User: What surface does this antibody Fv cover on its target, a DNA-binding protein from Neisseriales?

Target: MELSVYIHCVGDETAARQFGVAIRTASSWRRMERAPSPQQALKIVELSAGKVDWKGIYAPYARHRLRRAGERSLPSSLLLGD

Starting heavy and light chains: VH: QVQLQQSGAELVKPGASVKLSCKASGYTFIGPFFYWVKQRPGQGLEWIGEINRINGKTNFNEKFKSKATLTVDKSSSTAYMQLSSLTSEDSAVYYCTRGPWFDYWGQGTLVTVSA VL: DIQMTQSPASLSVSVGETVTITCRASENINKNLAWYQQKQGKSPQLLVYAGSYKGDGVPSRFSGSGSGTQYSLKINSLQSEDFGSYYCQHSSGSTSTFGGGTKLEIK

Folding the sequences together gives this model.
């Protein structure tokens, strides 16, 4: 299961409580603005009983980052400025 | 192997209290919460409440707030539920379980309240 | 509080039939719904979590589906070991609610 799907399913507040992080941290993971640190990922895998695994944490994030980089390189990339 | 081992059956009189235990072993202490569920004979499942094993914070079904007290002993990986002022309506099997989505259950503890 | 309405309350069926059990939430629960099987005298066992993910060791004949307020558990080609009670369950962050249950009996 992907981390973003898990957090969407249980809600940001519940995920934050379960993983011992701030609500905004859980929401940033759900939106793929940030990824968990390796130590946080170990806790997520353990605390979800493996229902969220390493692939579910990082693969969607990596794909999201690549998509964002591709959008910045579009012909209208002058609008991105960054 | 994940296991939740619950204490044995209780036969108690009305008005008494009883303390039930749930010991986690193997990898069952994954996740911060223990959950408790009630099932009366021939009836469905009722969620009683939860306790965070790390910080001791609790949440309850409002129906059980004055009936149940939840505690945890971190050193022995054991959760406890005390039921107070027992009546015949408290006669049930009580389960402990863990999240997410209650994938491991204790064997249940039968409490019988009888005059 | 979110109410869970489970139907039917009981069902009498033969081995080999296909069964569907439904659960309706009083509001959108974002697929945060689980299904449990309980055989008489035993603890409940997780069948489905997060609406459609199967628990460990759950036979392929079990499937969960749904979104929003409407969810179903389907059992294809019912086996003799599938008789018992079935419950849906939703967690609302700090509380949890079970459906009323479905007793599945042999015809």
């Amino acid at each position: 299961m992907e981390l973003s799907v898990y957090i969407h399913c249980v809600g940001d507040e519940t995920a934050a409580r379960q993983f011992g992080v701030a609500i905004r941290t859980a929401s940033s993971w759900r939106r793929m603005e940030r990824a968990p640190s390796p130590q946080q990922a170990l806790k997520i895998v353990e605390l979800s009983a493996g229902k969220v695994d390493w692939k579910g944490i990082y693969a969607p994030y990596a794909r999201h980052r690549l998509r964002r980089a591709g959008e910045r390189s579009l012909p209208s990339s002058l609008l991105l400025g960054d | 192997q994940v296991q939740l081992q619950q204490s044995g059956a209780e036969l108690v009189k009305p008005g008494a209290s009883v303390k039930l235990s749930c010991k986690a072993s193997g990898y069952t202490f994954i996740g911060p919460f223990f959950y408790w569920v009630k099932q009366r004979p021939g009836q469905g499942l009722e969620w009683i409440g939860e306790i965070n094993r790390i910080n001791g914070k609790t949440n309850f079904n409002e129906k059980f707030k004055s009936k149940a007290t939840l505690t945890v002993d971190k050193s022995s990986s054991t959760a406890y539920m005390q039921l107070s002022s027992l009546t015949s309506e408290d006669s049930a099997v009580y389960y402990c379980t863990r999240g997410p989505w209650f994938d491991y259950w204790g064997q249940g503890t039968l409490v019988t309240v009888s005059a | 509080d979110i109410q869970m309405t489970q139907s039917p309350a009981s069902l009498s069926v033969s081995v080999g039939e296909t069964v569907t059990i439904t659960c309706r939430a009083s509001e959108n629960i974002n697929k945060n719904l689980a299904w449990y099987q309980q055989k008489q005298g035993k603890s409940p066992q997780l069948l489905v979590y997060a609406g459609s993910y199967k628990g460990d060791g759950v036979p392929s004949r079990f499937s969960g589906s749904g979104s929003g307020t409407q969810y179903s558990l389907k059992i294809n080609s019912l086996q003799s070991e599938d008789f018992g009670s079935y419950y849906c369950q939703h967690s609302s962050g700090s509380t949890s609610t079970f459906g009323g249950g479905t007793k599945l009996e042999i015809k």

Advisor: It covers a mostly helical patch, along with the target's N-terminus and a short loop. The structures and binding effects here are all inferred by computation, not observed. Numbering is sequential along each chain. Binder residues are labelled heavy or light, and unlabelled ones belong to the target. The parent is the best design so far.

User: Would you keep or drop a variant with aspartate in place of heavy Pro100?

Advisor: Drop it; predicted binding suffers badly. This CDR-H3 proline rests against Ser48, whereas the variant has no reliable placement. Aspartate adds a charge and loosens the backbone, either of which could hurt.

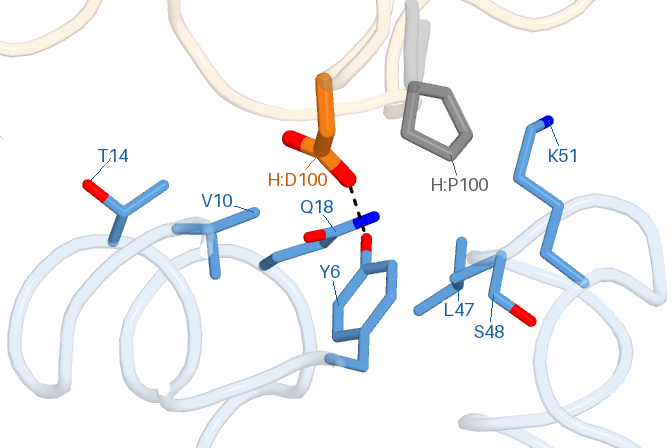
Aspartate replacing heavy Pro100 near Ser48, with the old side chain gray, the new orange and target residues blue. Only one of the repeated predictions is pictured each time, with dashes for its possible hydrogen bonds; some don't hold up in repeat predictions, and the text doesn't count them.

User: How would binding shift with tyrosine in place of heavy Pro100?

Advisor: It would likely weaken sharply. The docking becomes uncertain, so nothing dependable replaces the Ser48 contact. A large aromatic may fit poorly where the compact ring sits.

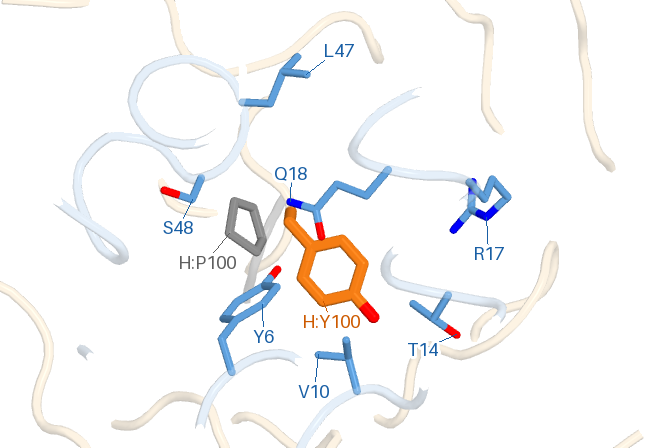
Tyrosine replacing heavy Pro100, with Gln18 and Ser48.

User: Determine whether binding rises with tryptophan in place of light Tyr53.

Advisor: No, it is predicted to fall steeply. The CDR-L2 tyrosine lies against Met1, and aromatic rings suit methionine. Tryptophan gives no trustworthy pose, so aromaticity alone seems insufficient.

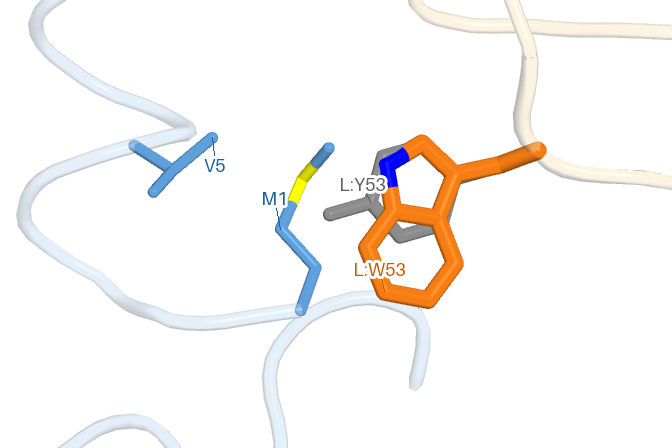
Tryptophan replacing light Tyr53, overlaid on the parent's pose by Met1 and Val5.

User: Keep or drop glutamate in place of heavy Asp103?

Advisor: Drop it; modelled binding suffers. Both acids form a salt bridge from CDR-H3 to Lys51, and glutamate also leans against that lysine. The contacts don't explain the loss, though a longer side chain may cost more to immobilize.

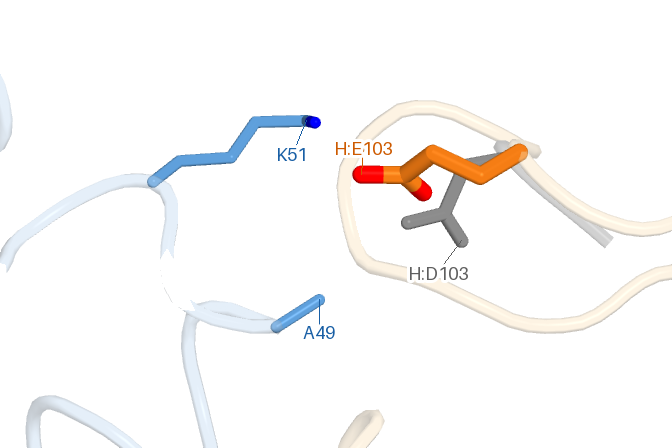
Glutamate replacing heavy Asp103, with Ala49 and Lys51.

User: What happens to binding with glycine in place of heavy Pro100?

Advisor: It would probably weaken greatly. Glycine removes the ring that meets Ser48, and the complex is no longer well defined. Since shrinking the residue also hurts, proline's backbone restraint may be what matters.

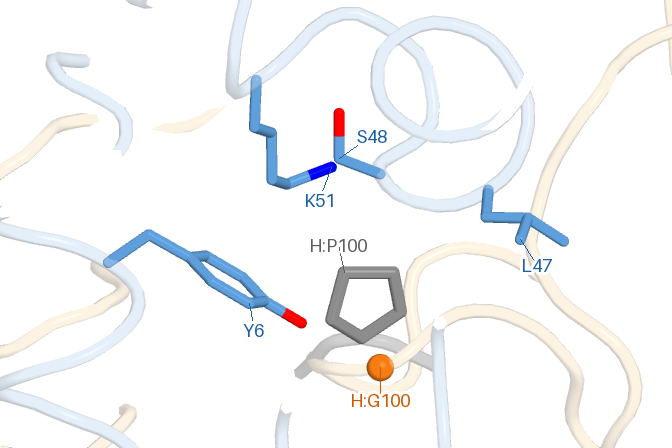
Glycine replacing heavy Pro100, overlaid on the parent's pose by Ser48.

User: Does binding rise with methionine in place of light Asn32?

Advisor: No, computed binding falls sharply. This CDR-L1 asparagine nestles against Cys9 and Val10. Methionine might seem suited to those nonpolar neighbors, but it yields no credible docking, perhaps because of its length.

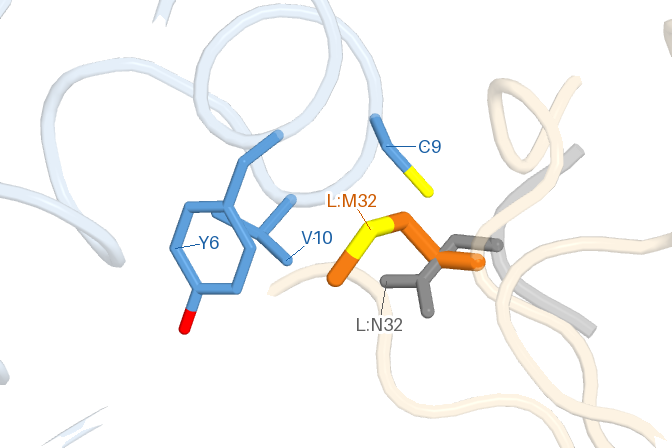
Methionine replacing light Asn32, overlaid on the parent's pose by Cys9 and Val10.

User: Would you keep arginine in place of light Tyr53?

Advisor: Drop it; expected binding is far worse. The ring against Met1 gives way to a flexible, charged side chain, probably a poor partner for methionine, and the binder's placement becomes doubtful.

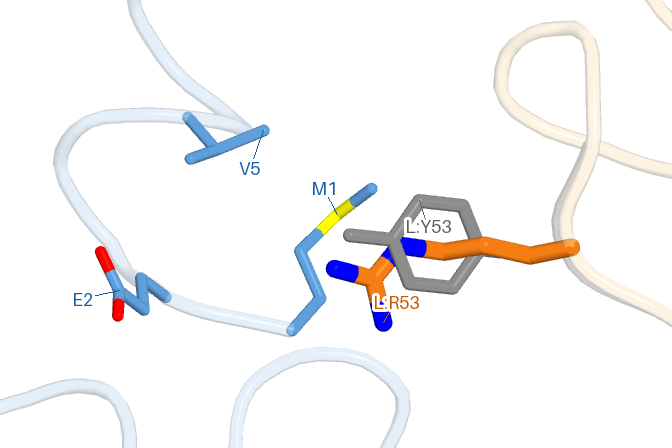
Arginine replacing light Tyr53, overlaid on the parent's pose by Met1 and Glu2.

User: How would binding respond to phenylalanine in place of light Asn32?

Advisor: It would likely weaken a great deal. No clear binding mode emerges to preserve the Cys9 and Val10 contacts. As with methionine, extra hydrophobic bulk appears unsuitable here.

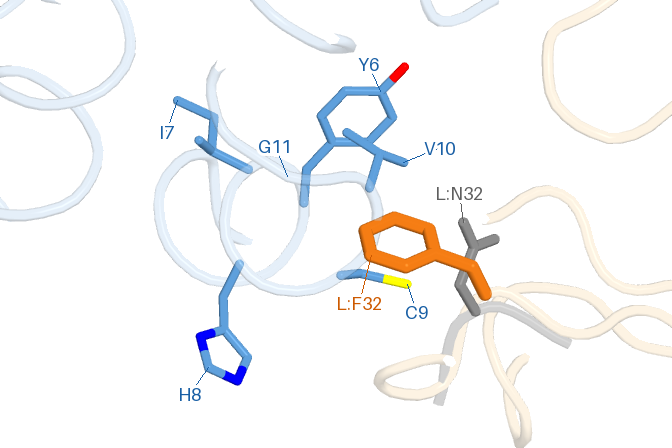
Phenylalanine replacing light Asn32, overlaid on the parent's pose by Cys9 and Val10.

User: Determine whether binding rises with serine in place of light Asn32.

Advisor: No, it falls heavily in the prediction. Serine is small and polar, yet it too leaves the pose unresolved. The fit against Cys9 and Val10 may need asparagine's particular size and amide shape.

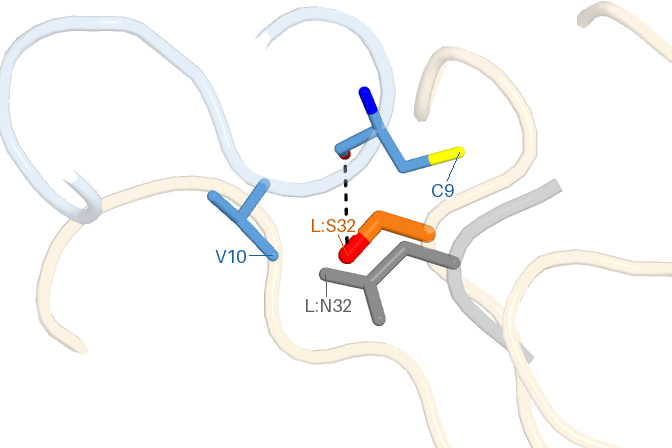
Serine replacing light Asn32, with Cys9 and Val10.

User: Keep or drop phenylalanine in place of heavy Pro100?

Advisor: Drop it; predicted binding suffers severely. The new ring meets Gln18 instead of Ser48, and neighboring heavy Trp101 loses Met1. That suggests proline helps position the loop and its tryptophan.

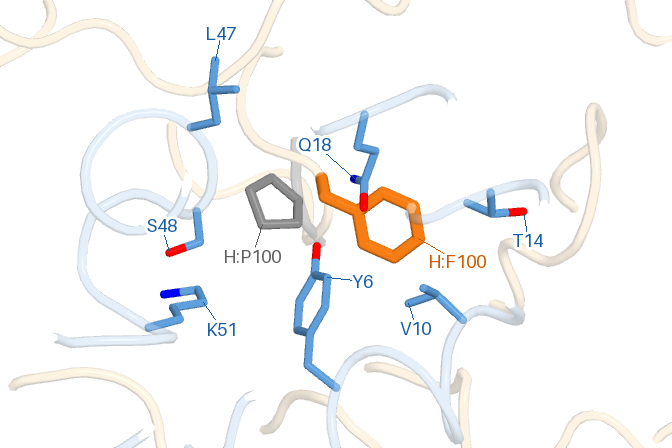
Phenylalanine replacing heavy Pro100, with Gln18 and Ser48.

User: How would binding shift with proline in place of light Ala50?

Advisor: It would probably weaken drastically. The CDR-L2 alanine only grazes Met1 and Cys9, yet the variant cannot be placed with confidence. Proline may distort the loop's backbone.

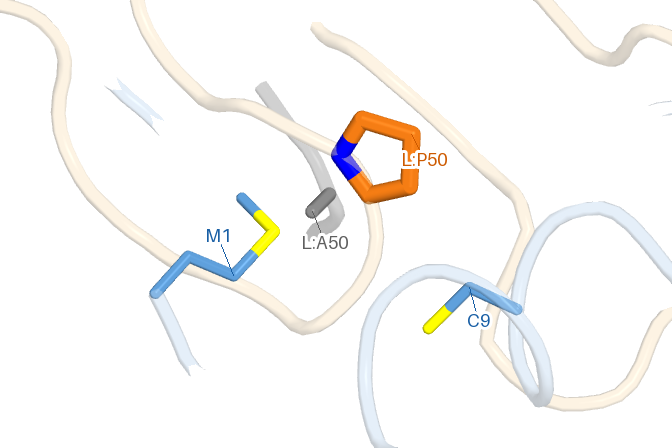
Proline replacing light Ala50, with Met1 and Cys9.

User: Does binding rise with leucine in place of light Ala50?

Advisor: No, modelled binding falls a long way. Instead of firmer contact with Met1 and Cys9, leucine brings an uncertain pose. A faint contact need not mean there is room to fill.

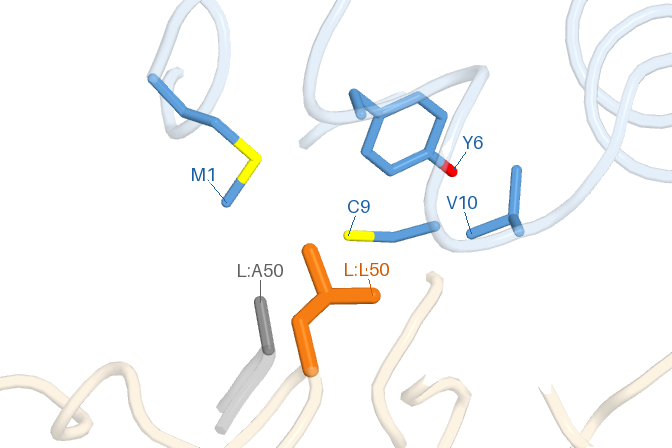
Leucine replacing light Ala50, with Met1 and Cys9.

User: Would you keep or drop asparagine in place of light Gly55?

Advisor: Keep it; predicted binding improves, making this variant the parent. The CDR-L2 glycine has no consistent target contact, and asparagine just brushes Lys51. Elsewhere, heavy Phe29 gains Leu42 and Lys43, and heavy Tyr35 hydrogen-bonds to Gln18, while heavy Pro100 loses Ser48 and heavy Trp101 loses Lys51. The benefit may come from this resettling more than from the amide's own contact.

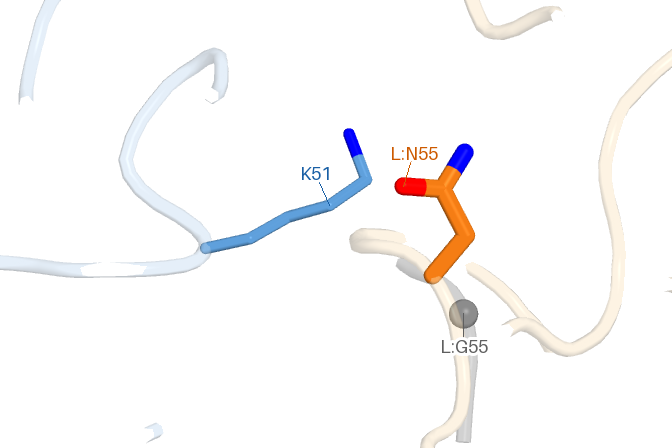
Asparagine replacing light Gly55, with Lys51.

User: How would binding change with glutamate in place of light Tyr53?

Advisor: It would likely weaken. Glutamate hardly reaches Met1, which again suggests that tyrosine's ring fits best there. Heavy Pro32 picks up Leu47, but heavy Phe29 leaves Leu42 and Lys43.

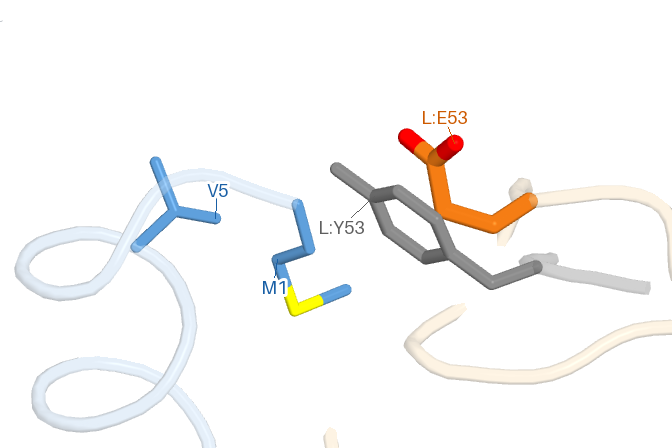
Glutamate replacing light Tyr53, with Met1 and Val5.

User: Determine whether binding rises with tryptophan in place of heavy Phe33.

Advisor: No, it is predicted to fall. The CDR-H1 phenylalanine lies against Arg17, a favorable pairing of ring and cation, while tryptophan makes no lasting target contact. Heavy Phe29 also loses Leu42 and Lys43, and heavy Pro32 loses Gln18, so the larger ring may displace the loop.

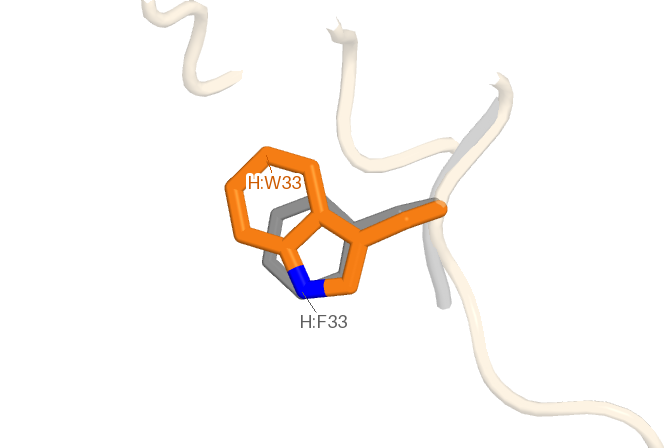
Tryptophan replacing heavy Phe33, with the parent overlaid on the variant's pose.

User: Keep or drop tryptophan in place of heavy Arg98?

Advisor: Either way; computed binding is about the same, so the parent stays. This CDR-H3 position trades a hydrogen bond to Leu47's backbone for packing against Leu47 and Ala49. Heavy Phe29 gains a backbone hydrogen bond to Glu46, heavy Asp103 meets Ala49, and heavy Pro100 moves from Gln18 to Ser48. Heavy Tyr35 loses its bond to Gln18, and the changes seem to cancel.

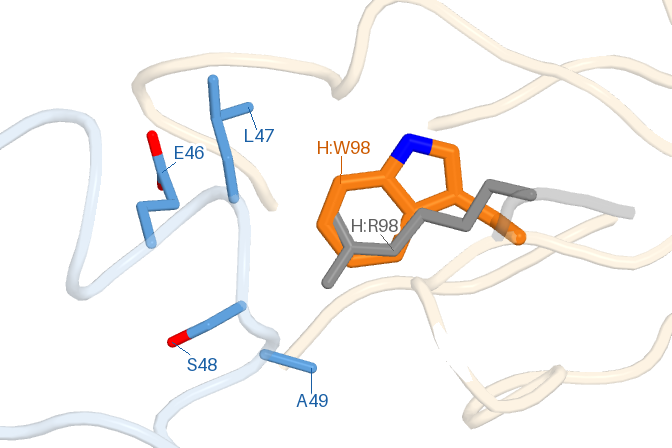
Tryptophan replacing heavy Arg98, with Leu47 and Ala49.

User: How would binding shift with proline in place of heavy Arg53?

Advisor: It would probably strengthen, and the substitution carries forward. Neither residue at this CDR-H2 position steadily touches the target. Heavy Pro32 moves from Gln18 to Ala49, heavy Phe33 gains Gln18, heavy Pro100 regains Ser48, and heavy Phe29 releases Leu42 and Lys43. The effect looks indirect, perhaps through a stiffer loop.

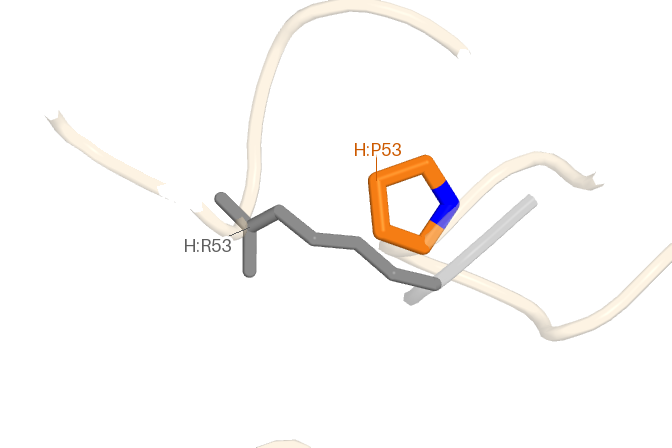
Proline replacing heavy Arg53, with the parent overlaid on the variant's pose.

User: Which design comes out best?

Advisor: The one with asparagine in place of light Gly55 and proline in place of heavy Arg53. It is predicted to bind far better than the start, with a confidently modelled interface.

Final sequences: VH: QVQLQQSGAELVKPGASVKLSCKASGYTFIGPFFYWVKQRPGQGLEWIGEINPINGKTNFNEKFKSKATLTVDKSSSTAYMQLSSLTSEDSAVYYCTRGPWFDYWGQGTLVTVSA VL: DIQMTQSPASLSVSVGETVTITCRASENINKNLAWYQQKQGKSPQLLVYAGSYKNDGVPSRFSGSGSGTQYSLKINSLQSEDFGSYYCQHSSGSTSTFGGGTKLEIK

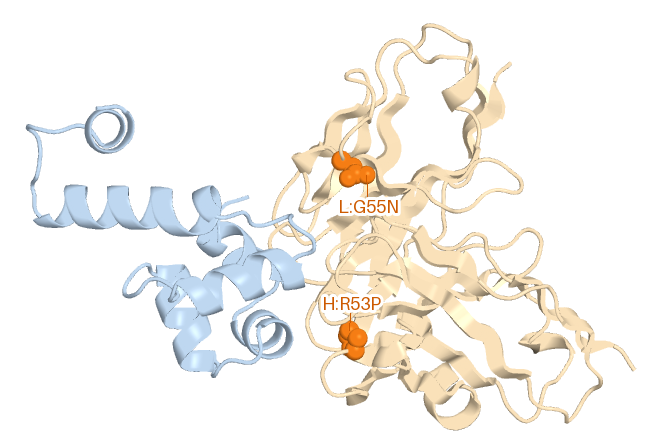
The final complex, with the target pale blue, the binder pale orange and changed side chains as orange spheres.

User: What does this target want from a binder?

Advisor: The predictions favor a central heavy Trp101 spanning Met1, Tyr6, Cys9, Val10 and Lys51, beside a rigid heavy Pro100 against Tyr6 and Ser48. Each of two positive charges takes an acid and an aromatic: Arg17 pairs with heavy Glu50 and heavy Phe33, and Lys51 with the short heavy Asp103 and framework light Tyr49. Light Gly93 adds a backbone hydrogen bond to Arg17. Light Asn30 and light Asn32 cover Cys9, light Tyr53 covers Met1, and heavy Pro32 meets Glu46 and Ala49.

They favor leaving these close fits intact and adjusting positions with little direct contact, as with light Asn55 and heavy Pro53. They argue against replacing heavy Pro100, light Asn32 or light Tyr53, and against enlarging light Ala50, heavy Phe33 or heavy Asp103.